# Editing an antibody Fv against a bacterial thioredoxin family protein

Target, a thioredoxin family protein from a Gammaproteobacteria bacterium (possibly one domain of it): MEVKILGSGCPSCRALNIRVHDALERLESDATVEFVDDYAVMAQYRIMSIPALVIDDQLIFNGMVPQTESLMQLFASFEESRA

Starting antibody Fv: VH: EVQLQESGPSLVKPSQTLSLTCSVTGDSKTDRRISWIRKFPGNKLEYMGYISRSGSTDYHPSLKSRISITRDTSKNQYYLQLNSVTTEDTATYYCASYPGSVWGAGTTVTVSS VL: DIVLTQSPATLSVTPGDSVSLSCRASQSIKLELHWYQQKSHESPRLLIKYADARASGIPSRFSGSGSGTDFTLSINSVETEDFGMYFCQQVHTKPYTFGGGTKLEIK

This is the structural model for those sequences.
Amino acid sequence: MEVKILGSGCPSCRALNIRVHDALERLESDATVEFVDDYAVMAQYRIMSIPALVIDDQLIFNGMVPQTESLMQLFASFEESRA
Amino acid sequence: EVQLQESGPSLVKPSQTLSLTCSVTGDSKTDRRISWIRKFPGNKLEYMGYISRSGSTDYHPSLKSRISITRDTSKNQYYLQLNSVTTEDTATYYCASYPGSVWGAGTTVTVSS
Amino acid sequence: DIVLTQSPATLSVTPGDSVSLSCRASQSIKLELHWYQQKSHESPRLLIKYADARASGIPSRFSGSGSGTDFTLSINSVETEDFGMYFCQQVHTKPYTFGGGTKLEIK
């Protein structure tokens, strides 16, 4: 599972970065996480607001910062569907 | 509370293999992500490598030819092997939970004749 | 490898002073920087994760800031238990690397 966070240094983007890492740590997940601030990459996903979450090249959401527990459920669901 | 403890010899001769054990207690999980880090004399820290939950390993490129990180999930133990040591491998060796939230106490290894 | 340069190498202060420790990366590491404290005869202790988030149990006098290549650890009103070594670590690009450390010592 390859996780990308599309964002900048803004407070919401920092919060999503922390919560994504915390969620994956609590799951003991081997997922990779990349923080992406390249507008060309953001344009590929046609996002209009940051932060955004991408899993395995799929845009999951944008303009949101879910709670850590919600992110845990989301990541667990993705890993389950790939098995 | 998760606790990590390093163990192994404090003295190793040049050209020998350094073998260390990281024992994990206070947790029922036996497939944790564990990193090995060493601190040289002079306060320089080096990230040596880690073992993932799946058992995959990732090593510092400068150590890749002589390092091995393994585990025994039945004992909740993680192992570091460093082959062909020299005096430059003298350091305090730590194991830590990935991404660095819990560290062992460290064990000092001297490589000397 | 990404080089982290910490400055100053040594910082001598009196308890109650406020200080800032610098960590500069040789290339952008985005937000992916941790700060550790290591006192004499102790293992490293995680203070700040991902540039500005305090780890669990860390006093509010510790704070982090920065992004990209320039990062700062601030200690507001240094206490006697704060003296020791401080290290930054980047977790953006493998191999993960540490800075050379800043020694915080009593004046």
């Amino acid at each position: 599972m390859e996780v990308k966070i599309l964002g900048s240094g803004c407070p919401s983007c920092r919060a999503l970065n922390i919560r994504v890492h915390d969620a994956l740590e609590r799951l003991e997940s081997d997922a990779t996480v990349e923080f992406v601030d390249d507008y060309a990459v953001m344009a590929q996903y046609r996002i209009m607001s940051i932060p955004a979450l991408v899993i395995d090249d799929q845009l999951i959401f944008n303009g949101m910062v879910p709670q850590t527990e919600s992110l845990m459920q989301l990541f667990a669901s993705f890993e389950e569907s790939r098995a | 509370e998760v606790q990590l403890q390093e163990s192994g010899p404090s003295l190793v001769k040049p050209s020998q293999t350094l073998s260390l054990t990281c024992s994990v207690t206070g947790d029922s999980k036996t497939d944790r992500r564990i990193s090995w880090i060493r601190k040289f004399p002079g306060n320089k820290l080096e990230y040596m490598g880690y073992i993932s939950r799946s058992g995959s390993t990732d090593y510092h490129p400068s150590l890749k030819s002589r390092i091995s990180i393994t585990r025994d999930t039945s004992k909740n133990q993680y192992y570091l092997q460093l082959n062909s040591v020299t005096t430059e491998d003298t350091a305090t060796y730590y194991c830590a939970s990935y991404p660095g939230s819990v560290w062992g106490a460290g064990t000092t290894v001297t490589v000397s004749s | 490898d990404i080089v982290l340069t910490q400055s100053p190498a040594t910082l001598s202060v009196t308890p109650g002073d406020s200080v800032s420790l610098s960590c500069r990366a040789s290339q952008s590491i985005k937000l992916e920087l941790h700060w550790y404290q290591q006192k004499s005869h102790e293992s490293p202790r995680l203070l700040i994760k991902y540039a500005d988030a305090r780890a669990s149990g860390i006093p509010s006098r510790f704070s982090g800031s920065g992004s990209g290549t320039d990062f700062t650890l601030s200690i507001n009103s240094v206490e006697t238990e704060d003296f020791g070594m401080y290290f930054c670590q980047q977790v953006h690009t493998k191999p993960y690397t540490f800075g050379g450390g800043t020694k915080l010592e009593i004046k």

The site ran along a target helix, from Arg14 through Asn17, Ile18, His21 and Asp22 to Glu25 and Leu27. It continued into the Glu28–Ser29–Asp30 loop and also took in Phe35, on a strand, and nearby Asp37. The heavy chain faced Glu25 and the acidic loop, and the light chain covered the rest.

All structures and binding effects here were a model's best guesses, not measurements. Each mutant was compared with the baseline, the best design so far, and its edits were kept only if it became the new baseline. Binder residues are labelled heavy or light and numbered sequentially along each chain; all other residues are the target's.

## 1. Heavy R53M, light L31Q

The heavy R53M, light L31Q mutant was predicted to lose much of its affinity. Heavy Arg53, in CDR-H2, had hydrogen-bonded to the Leu27 backbone and Asp30, while light Leu31, in CDR-L1, had rested against Arg14 and Phe35. The mutant could not be placed reliably. Losing a positive charge by the acidic loop, or putting an amide against Phe35, may have been responsible.

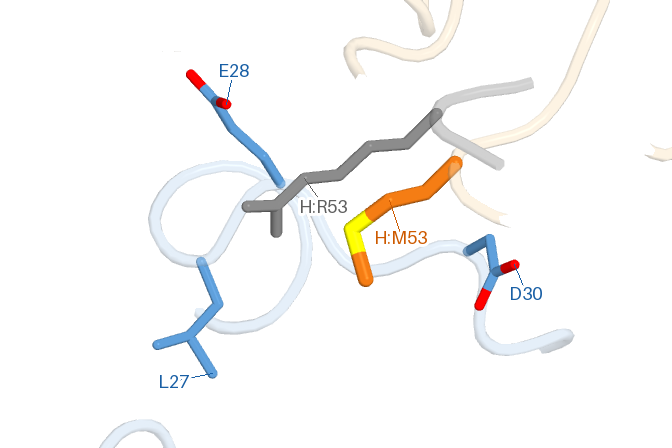
Heavy R53M near Leu27, Glu28 and Asp30, with the old side chain gray, the new one orange and target residues blue. Each close-up shows one of several predicted models, with close polar atoms joined by dashes; only those that persist from model to model count as bonds in the text.

## 2. Light K30R/A51Y

With light K30R/A51Y, the binder was predicted to grip the target far worse. Light Lys30 had formed a salt bridge with Asp37 and a hydrogen bond to the Phe35 backbone; light Ala51, in CDR-L2, had only grazed Arg14. No dependable pose emerged. Arginine preserved the charge, so added bulk at either position was a plausible cause.

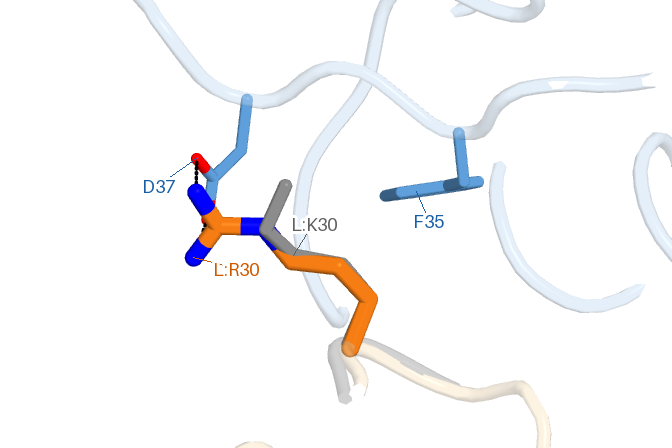
Light K30R near Phe35 and Asp37.

## 3. Light K30W/Y50N/A53F

Where light K30W/Y50N/A53F was made, predicted affinity fell steeply. The edits removed the charge facing Asp37, took away the ring that lay against Ile18 and hydrogen-bonded to His21, and enlarged a small residue touching Ile18. The binding mode became uncertain, and no single edit could be blamed.

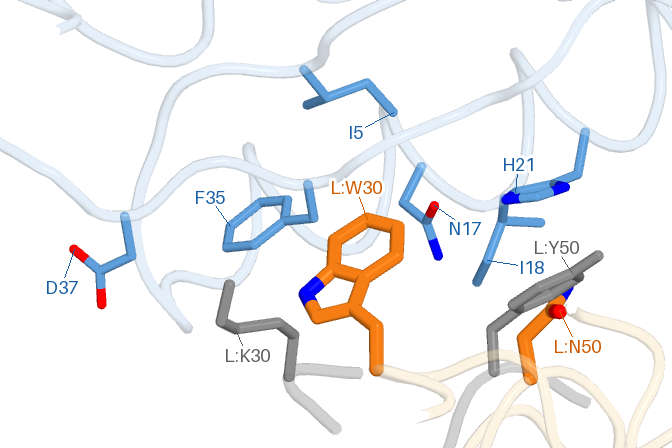
Light K30W/Y50N near Asn17, Ile18, His21, Phe35 and Asp37.

## 4. Heavy R32L/R33T

Scored heavy R32L/R33T. Verdict: a predicted loss. In CDR-H1, heavy Arg32 had paired with Glu28, and heavy Arg33 had hydrogen-bonded to the Ser29 backbone. The leucine found no lasting contact, the threonine only brushed Asp30, and light Lys30 lost its bond to Phe35. Short, neutral side chains seemed poorly suited to this acidic loop.

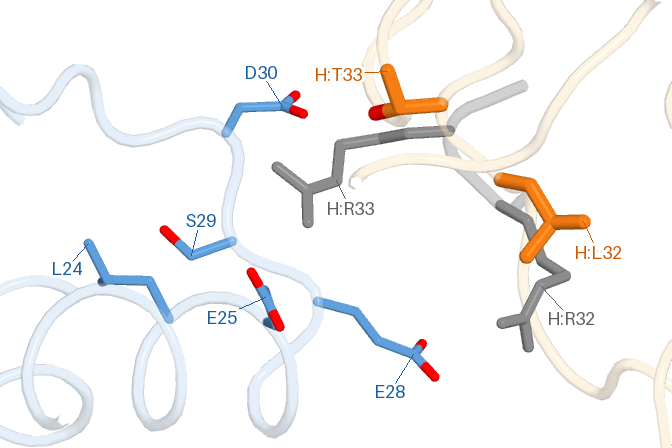
Heavy R32L/R33T near Glu25, Glu28, Ser29 and Asp30.

## 5. Heavy D31E/S52L

The heavy D31E/S52L mutant gained predicted affinity and became the baseline. Heavy position 31 made no persistent contact with either side chain. Heavy Ser52 had hardly reached Asp30, whereas the larger leucine settled against it. That added contact may have helped, though the two edits were not separated.

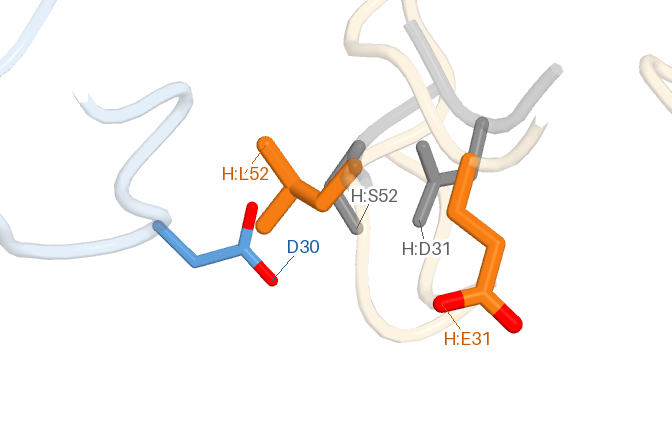
Heavy D31E/S52L near Asp30.

## 6. Heavy K29I/P99S, light D52E

With heavy K29I/P99S and light D52E, the modelled grip improved, and all three edits joined the baseline. In CDR-H3, heavy Ser99 kept proline's contact with Glu25 and added a hydrogen bond, which proline cannot donate. Light Glu52, one carbon longer than aspartate, kept the Arg14 salt bridge and also lay against Arg14 and Ile18. Either could explain the gain. Heavy Ile29 touched Glu28 less than lysine had, while heavy Arg33 moved against it, and light Tyr50 lost contact with Ile18.

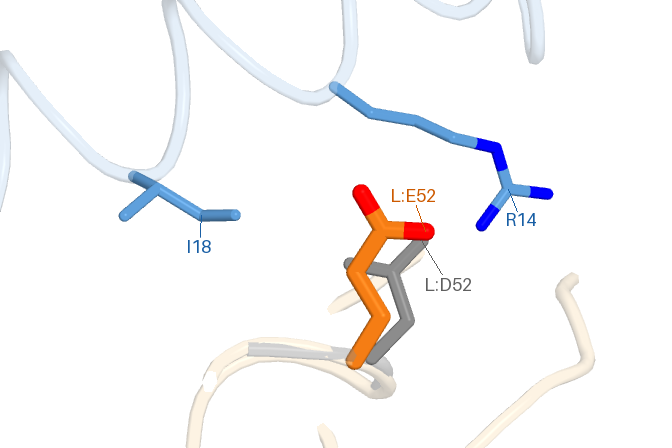
Light D52E near Arg14 and Ile18.

## 7. Heavy R32M, light K30R

Where heavy R32M and light K30R were made, predicted affinity slipped. Methionine gave up the Glu28 salt bridge, leaving only a glancing contact. Light Arg30 still paired with Asp37 but lacked lysine's hydrogen bond to the Phe35 backbone. Each edit thus removed a polar link, and either might have mattered.

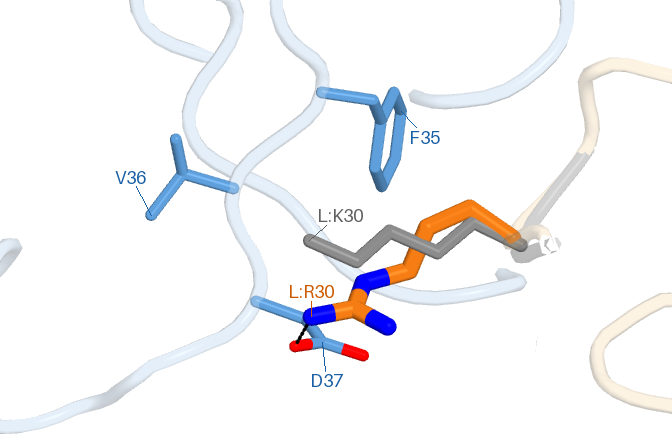
Light K30R near Phe35, Val36 and Asp37.

## 8. Heavy R53K, light Y50A

Scored heavy R53K with light Y50A. Verdict: a large predicted loss. Heavy Lys53 kept the main-chain bond to Asp30 but lost Leu27 and Glu28, and heavy Arg32's salt bridge also disappeared. Light Ala50 had neither ring nor hydroxyl for His21 and merely skimmed Asn17. Conserving the charge had not conserved arginine's contacts, although removing the tyrosine may have cost as much.

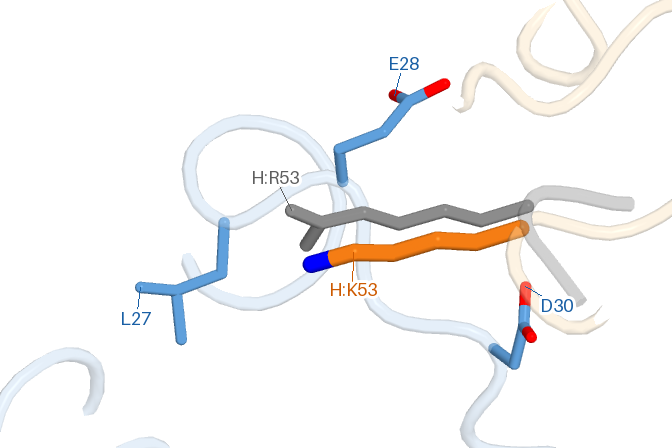
Heavy R53K near Leu27, Glu28 and Asp30.

## 9. Heavy R33N, light L31F

The heavy R33N, light L31F mutant was predicted to lose a great deal of affinity. In the baseline, heavy Arg33 lay along Glu28 and Ser29, hydrogen-bonded to both and formed a salt bridge with Glu28. Asparagine kept only the Ser29 backbone bond, and heavy Arg53 lost its bond to Asp30. Light Phe31 touched Arg14, Asn17 and Phe35 just as leucine had, making the missing arginine the likelier cause.

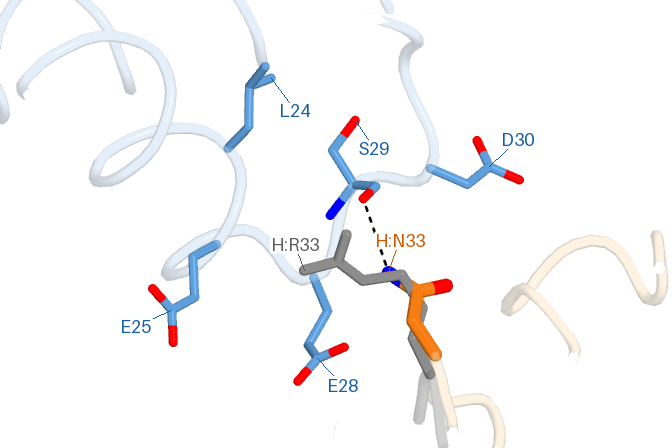
Heavy R33N near Glu25, Glu28, Ser29 and Asp30.

## 10. Heavy E31D, light L31S/K49E

With heavy E31D and light L31S/K49E, the predicted grip was far worse, and no trustworthy pose was found. Heavy Glu31 had scarcely met Glu28, but light Leu31 had covered Arg14, Asn17 and Phe35, a patch probably too broad for serine. Light Lys49, in the framework, had paired with Asp22, which a glutamate would be expected to repel.

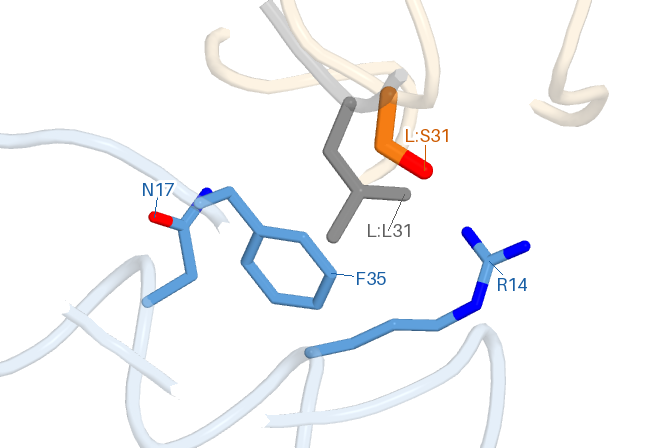
Light L31S, laid onto the earlier design's pose, near Arg14, Asn17 and Phe35.

## 11. Heavy L52G, light E32S

Where heavy L52G and light E32S were made, predicted affinity was roughly preserved, and the baseline stood. Glycine left only a faint contact with Asp30, and serine lost light Glu32's hydrogen bonds to Asn17 and His21. Those contacts apparently contributed little, perhaps because water can satisfy exposed polar groups nearly as well. The result also cast doubt on leucine's part in mutant 5.

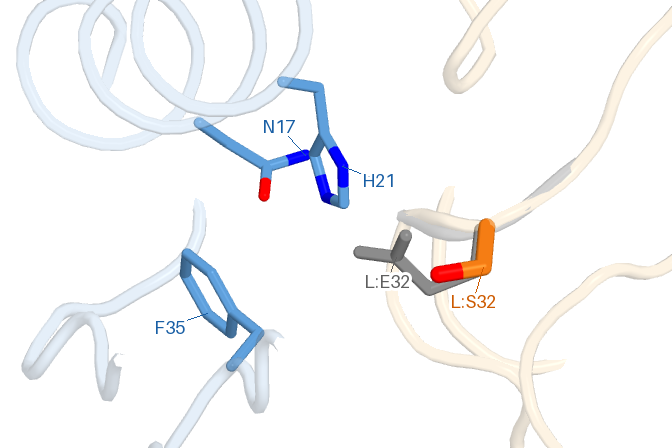
Light E32S near Asn17, His21 and Phe35.

## 12. Heavy R32Q, light Y50L

Scored heavy R32Q with light Y50L. Verdict: a predicted loss. Glutamine did not replace the Glu28 salt bridge. Light Leu50 nestled against Ile18 and His21 but could not hydrogen-bond to the histidine. Heavy Arg33 and light Lys30 each lost a backbone bond too. The drop was smaller than in mutant 8, possibly because leucine retained some of tyrosine's bulk, though the partner edits differed.

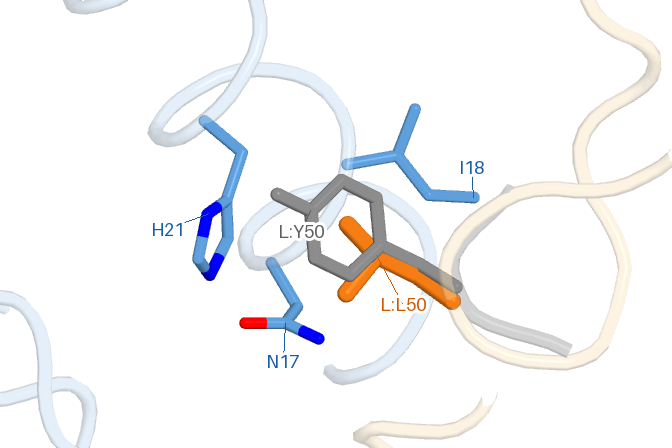
Light Y50L near Asn17, Ile18 and His21.

## 13. Heavy R33L, light E32Y

The heavy R33L, light E32Y mutant lost much of its predicted affinity. Heavy Leu33 kept the main-chain bond and contact with Glu28 but lost the salt bridge and Ser29. Light Tyr32 maintained the bonds to Asn17 and His21 and added close contact with His21 and Phe35. Suspicion again fell on the lost arginine, although tyrosine was never tested alone.

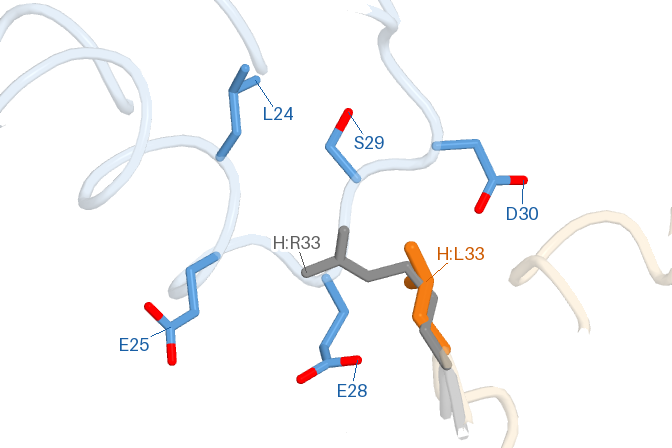
Heavy R33L near Glu25, Glu28, Ser29 and Asp30.

## 14. Light K30H/K49N

With light K30H/K49N, the binder was expected to hold the target far less well. Light His30 only grazed Phe35 and Asp37, and light Asn49 no longer engaged Asp22. Both residues were shorter than lysine and largely uncharged, which probably explained the lost salt bridges. Light Gly66 also lost its bond to Arg14, and a new pairing of heavy Arg33 with Glu25 did not compensate.

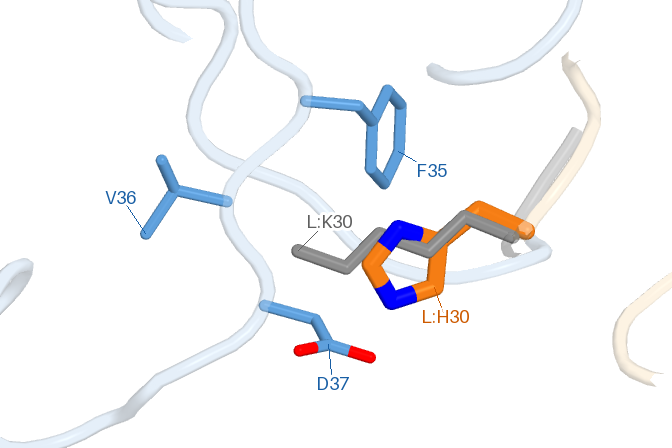
Light K30H near Phe35, Val36 and Asp37.

## 15. Heavy R33Q, light L31E

Where heavy R33Q and light L31E were made, predicted affinity dropped sharply. The complex was too uncertain for its contacts to be read. Glutamine could not supply the charge that had paired with Glu28. Glutamate might have suited Arg14, but it put a charge where leucine had offered Phe35 a nonpolar surface.

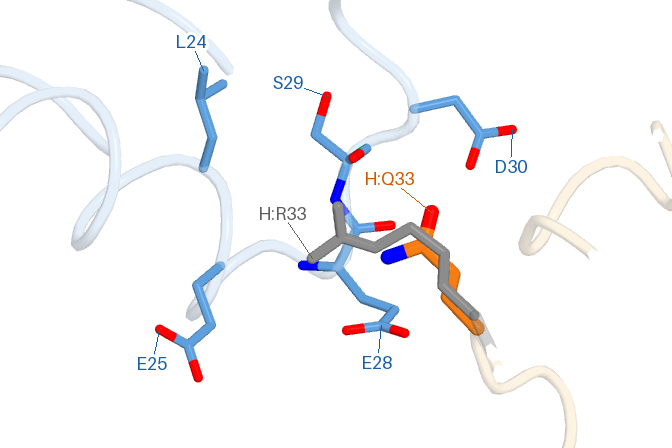
Heavy R33Q, laid onto the earlier design's pose, near Glu25, Glu28, Ser29 and Asp30.

## 16. Light A51V/H92N

Scored light A51V/H92N. Verdict: a predicted gain, and a new baseline. Neither position, in CDR-L2 and CDR-L3 respectively, touched the target consistently before or after. Heavy Arg53 even let go of Leu27 and Glu28, and light Lys30 lost its Asp37 salt bridge. The contacts did not explain the improvement.

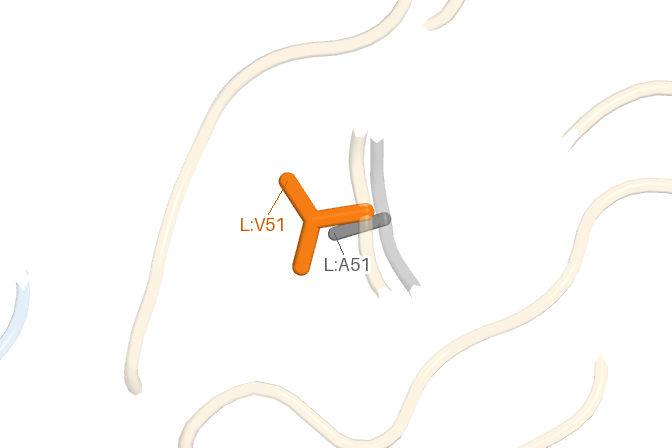
Light A51V, with no target residue close enough to be drawn.

## 17. Light K30P/E52W

The light K30P/E52W mutant was predicted to lose affinity. Proline still touched Phe35 and Asp37 but could not donate the bond to the Phe35 backbone. Tryptophan leaned on Arg14 without the salt bridge or the Ile18 contact. Heavy Arg33 also loosened from Glu28 and Ser29. New light-chain contacts with Asn17, Phe35 and Asp37 apparently did not offset these losses.

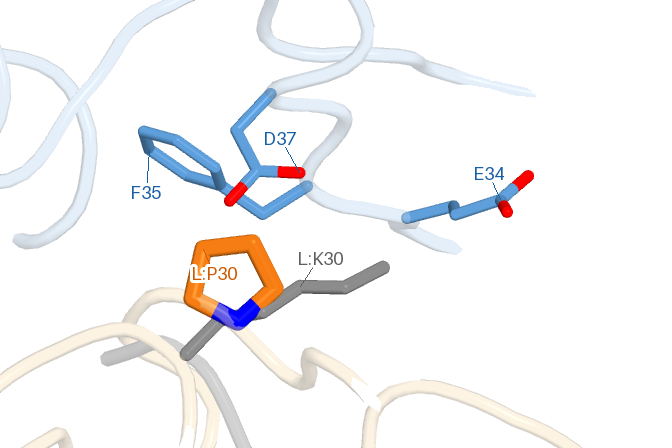
Light K30P near Glu34, Phe35 and Asp37.

## 18. Heavy L52S/S99P, light N92H

With heavy L52S/S99P and light N92H, all returns to starting residues, the predicted grip worsened. Heavy Ser52 fell back from Asp30, heavy Pro99 lost the hydrogen bond to Glu25, and light His92 remained away from the target. Light Lys30 regained its salt bridge without rescuing the mutant. Since heavy position 52 had tolerated glycine, the Glu25 bond was a plausible cause, though not an isolated one.

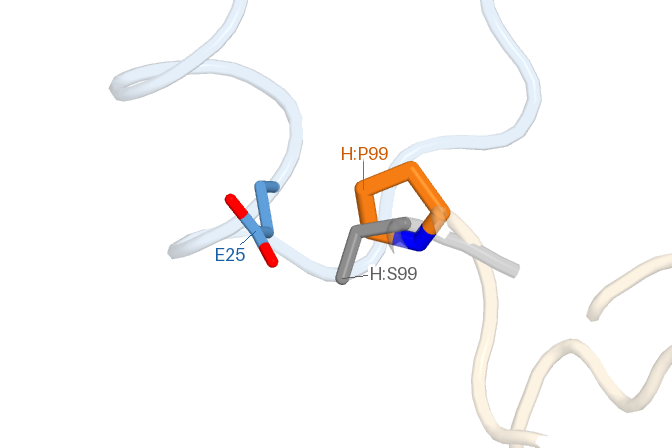
Heavy S99P near Glu25.

## The best design

Mutant 16 finished best, carrying heavy K29I/D31E/S52L/P99S and light A51V/D52E/H92N. It was predicted to bind far better than the start, with a confidently modelled interface.

Final sequence: VH: EVQLQESGPSLVKPSQTLSLTCSVTGDSITERRISWIRKFPGNKLEYMGYILRSGSTDYHPSLKSRISITRDTSKNQYYLQLNSVTTEDTATYYCASYSGSVWGAGTTVTVSS VL: DIVLTQSPATLSVTPGDSVSLSCRASQSIKLELHWYQQKSHESPRLLIKYVEARASGIPSRFSGSGSGTDFTLSINSVETEDFGMYFCQQVNTKPYTFGGGTKLEIK

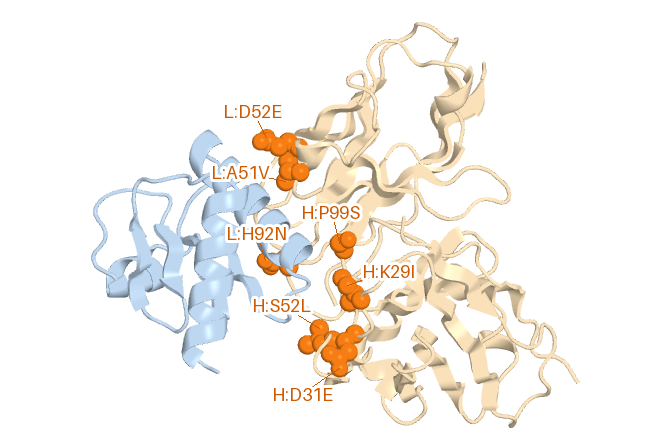
The final complex, with the target pale blue, the binder pale orange and side chains that differ from the start shown as orange spheres.

## What this target wants from a binder

Every mutant combined edits, so these preferences remained inferences. At the acidic end of the site, the predictions favored long, positive side chains. The clearest was heavy Arg33, which in the final design paired with Glu25 and Glu28 and bonded to the Ser29 backbone. They also favored keeping heavy Arg32 and Arg53, although the former made no firm contact in the final model and the latter, like heavy Ser54, only bonded to Asp30. A small hydrogen-bond donor at heavy 99 suited Glu25.

On the light chain, the predictions favored lysine at 30 for the Phe35 backbone, leucine at 31 against Arg14 and Phe35, lysine at 49 for Asp22, tyrosine at 50 for His21, and glutamate at 52 for Arg14 and Ile18. Heavy 52 and light 32 appeared to tolerate small residues.

The predictions argued against neutralizing the heavy-chain arginines or light-chain lysines, putting polar residues at light 31, stripping the ring from light 50 and, more tentatively, placing large aromatics at light 51 to 53. Even swaps between lysine and arginine, which kept the charge, appeared only in mutants predicted to bind less well.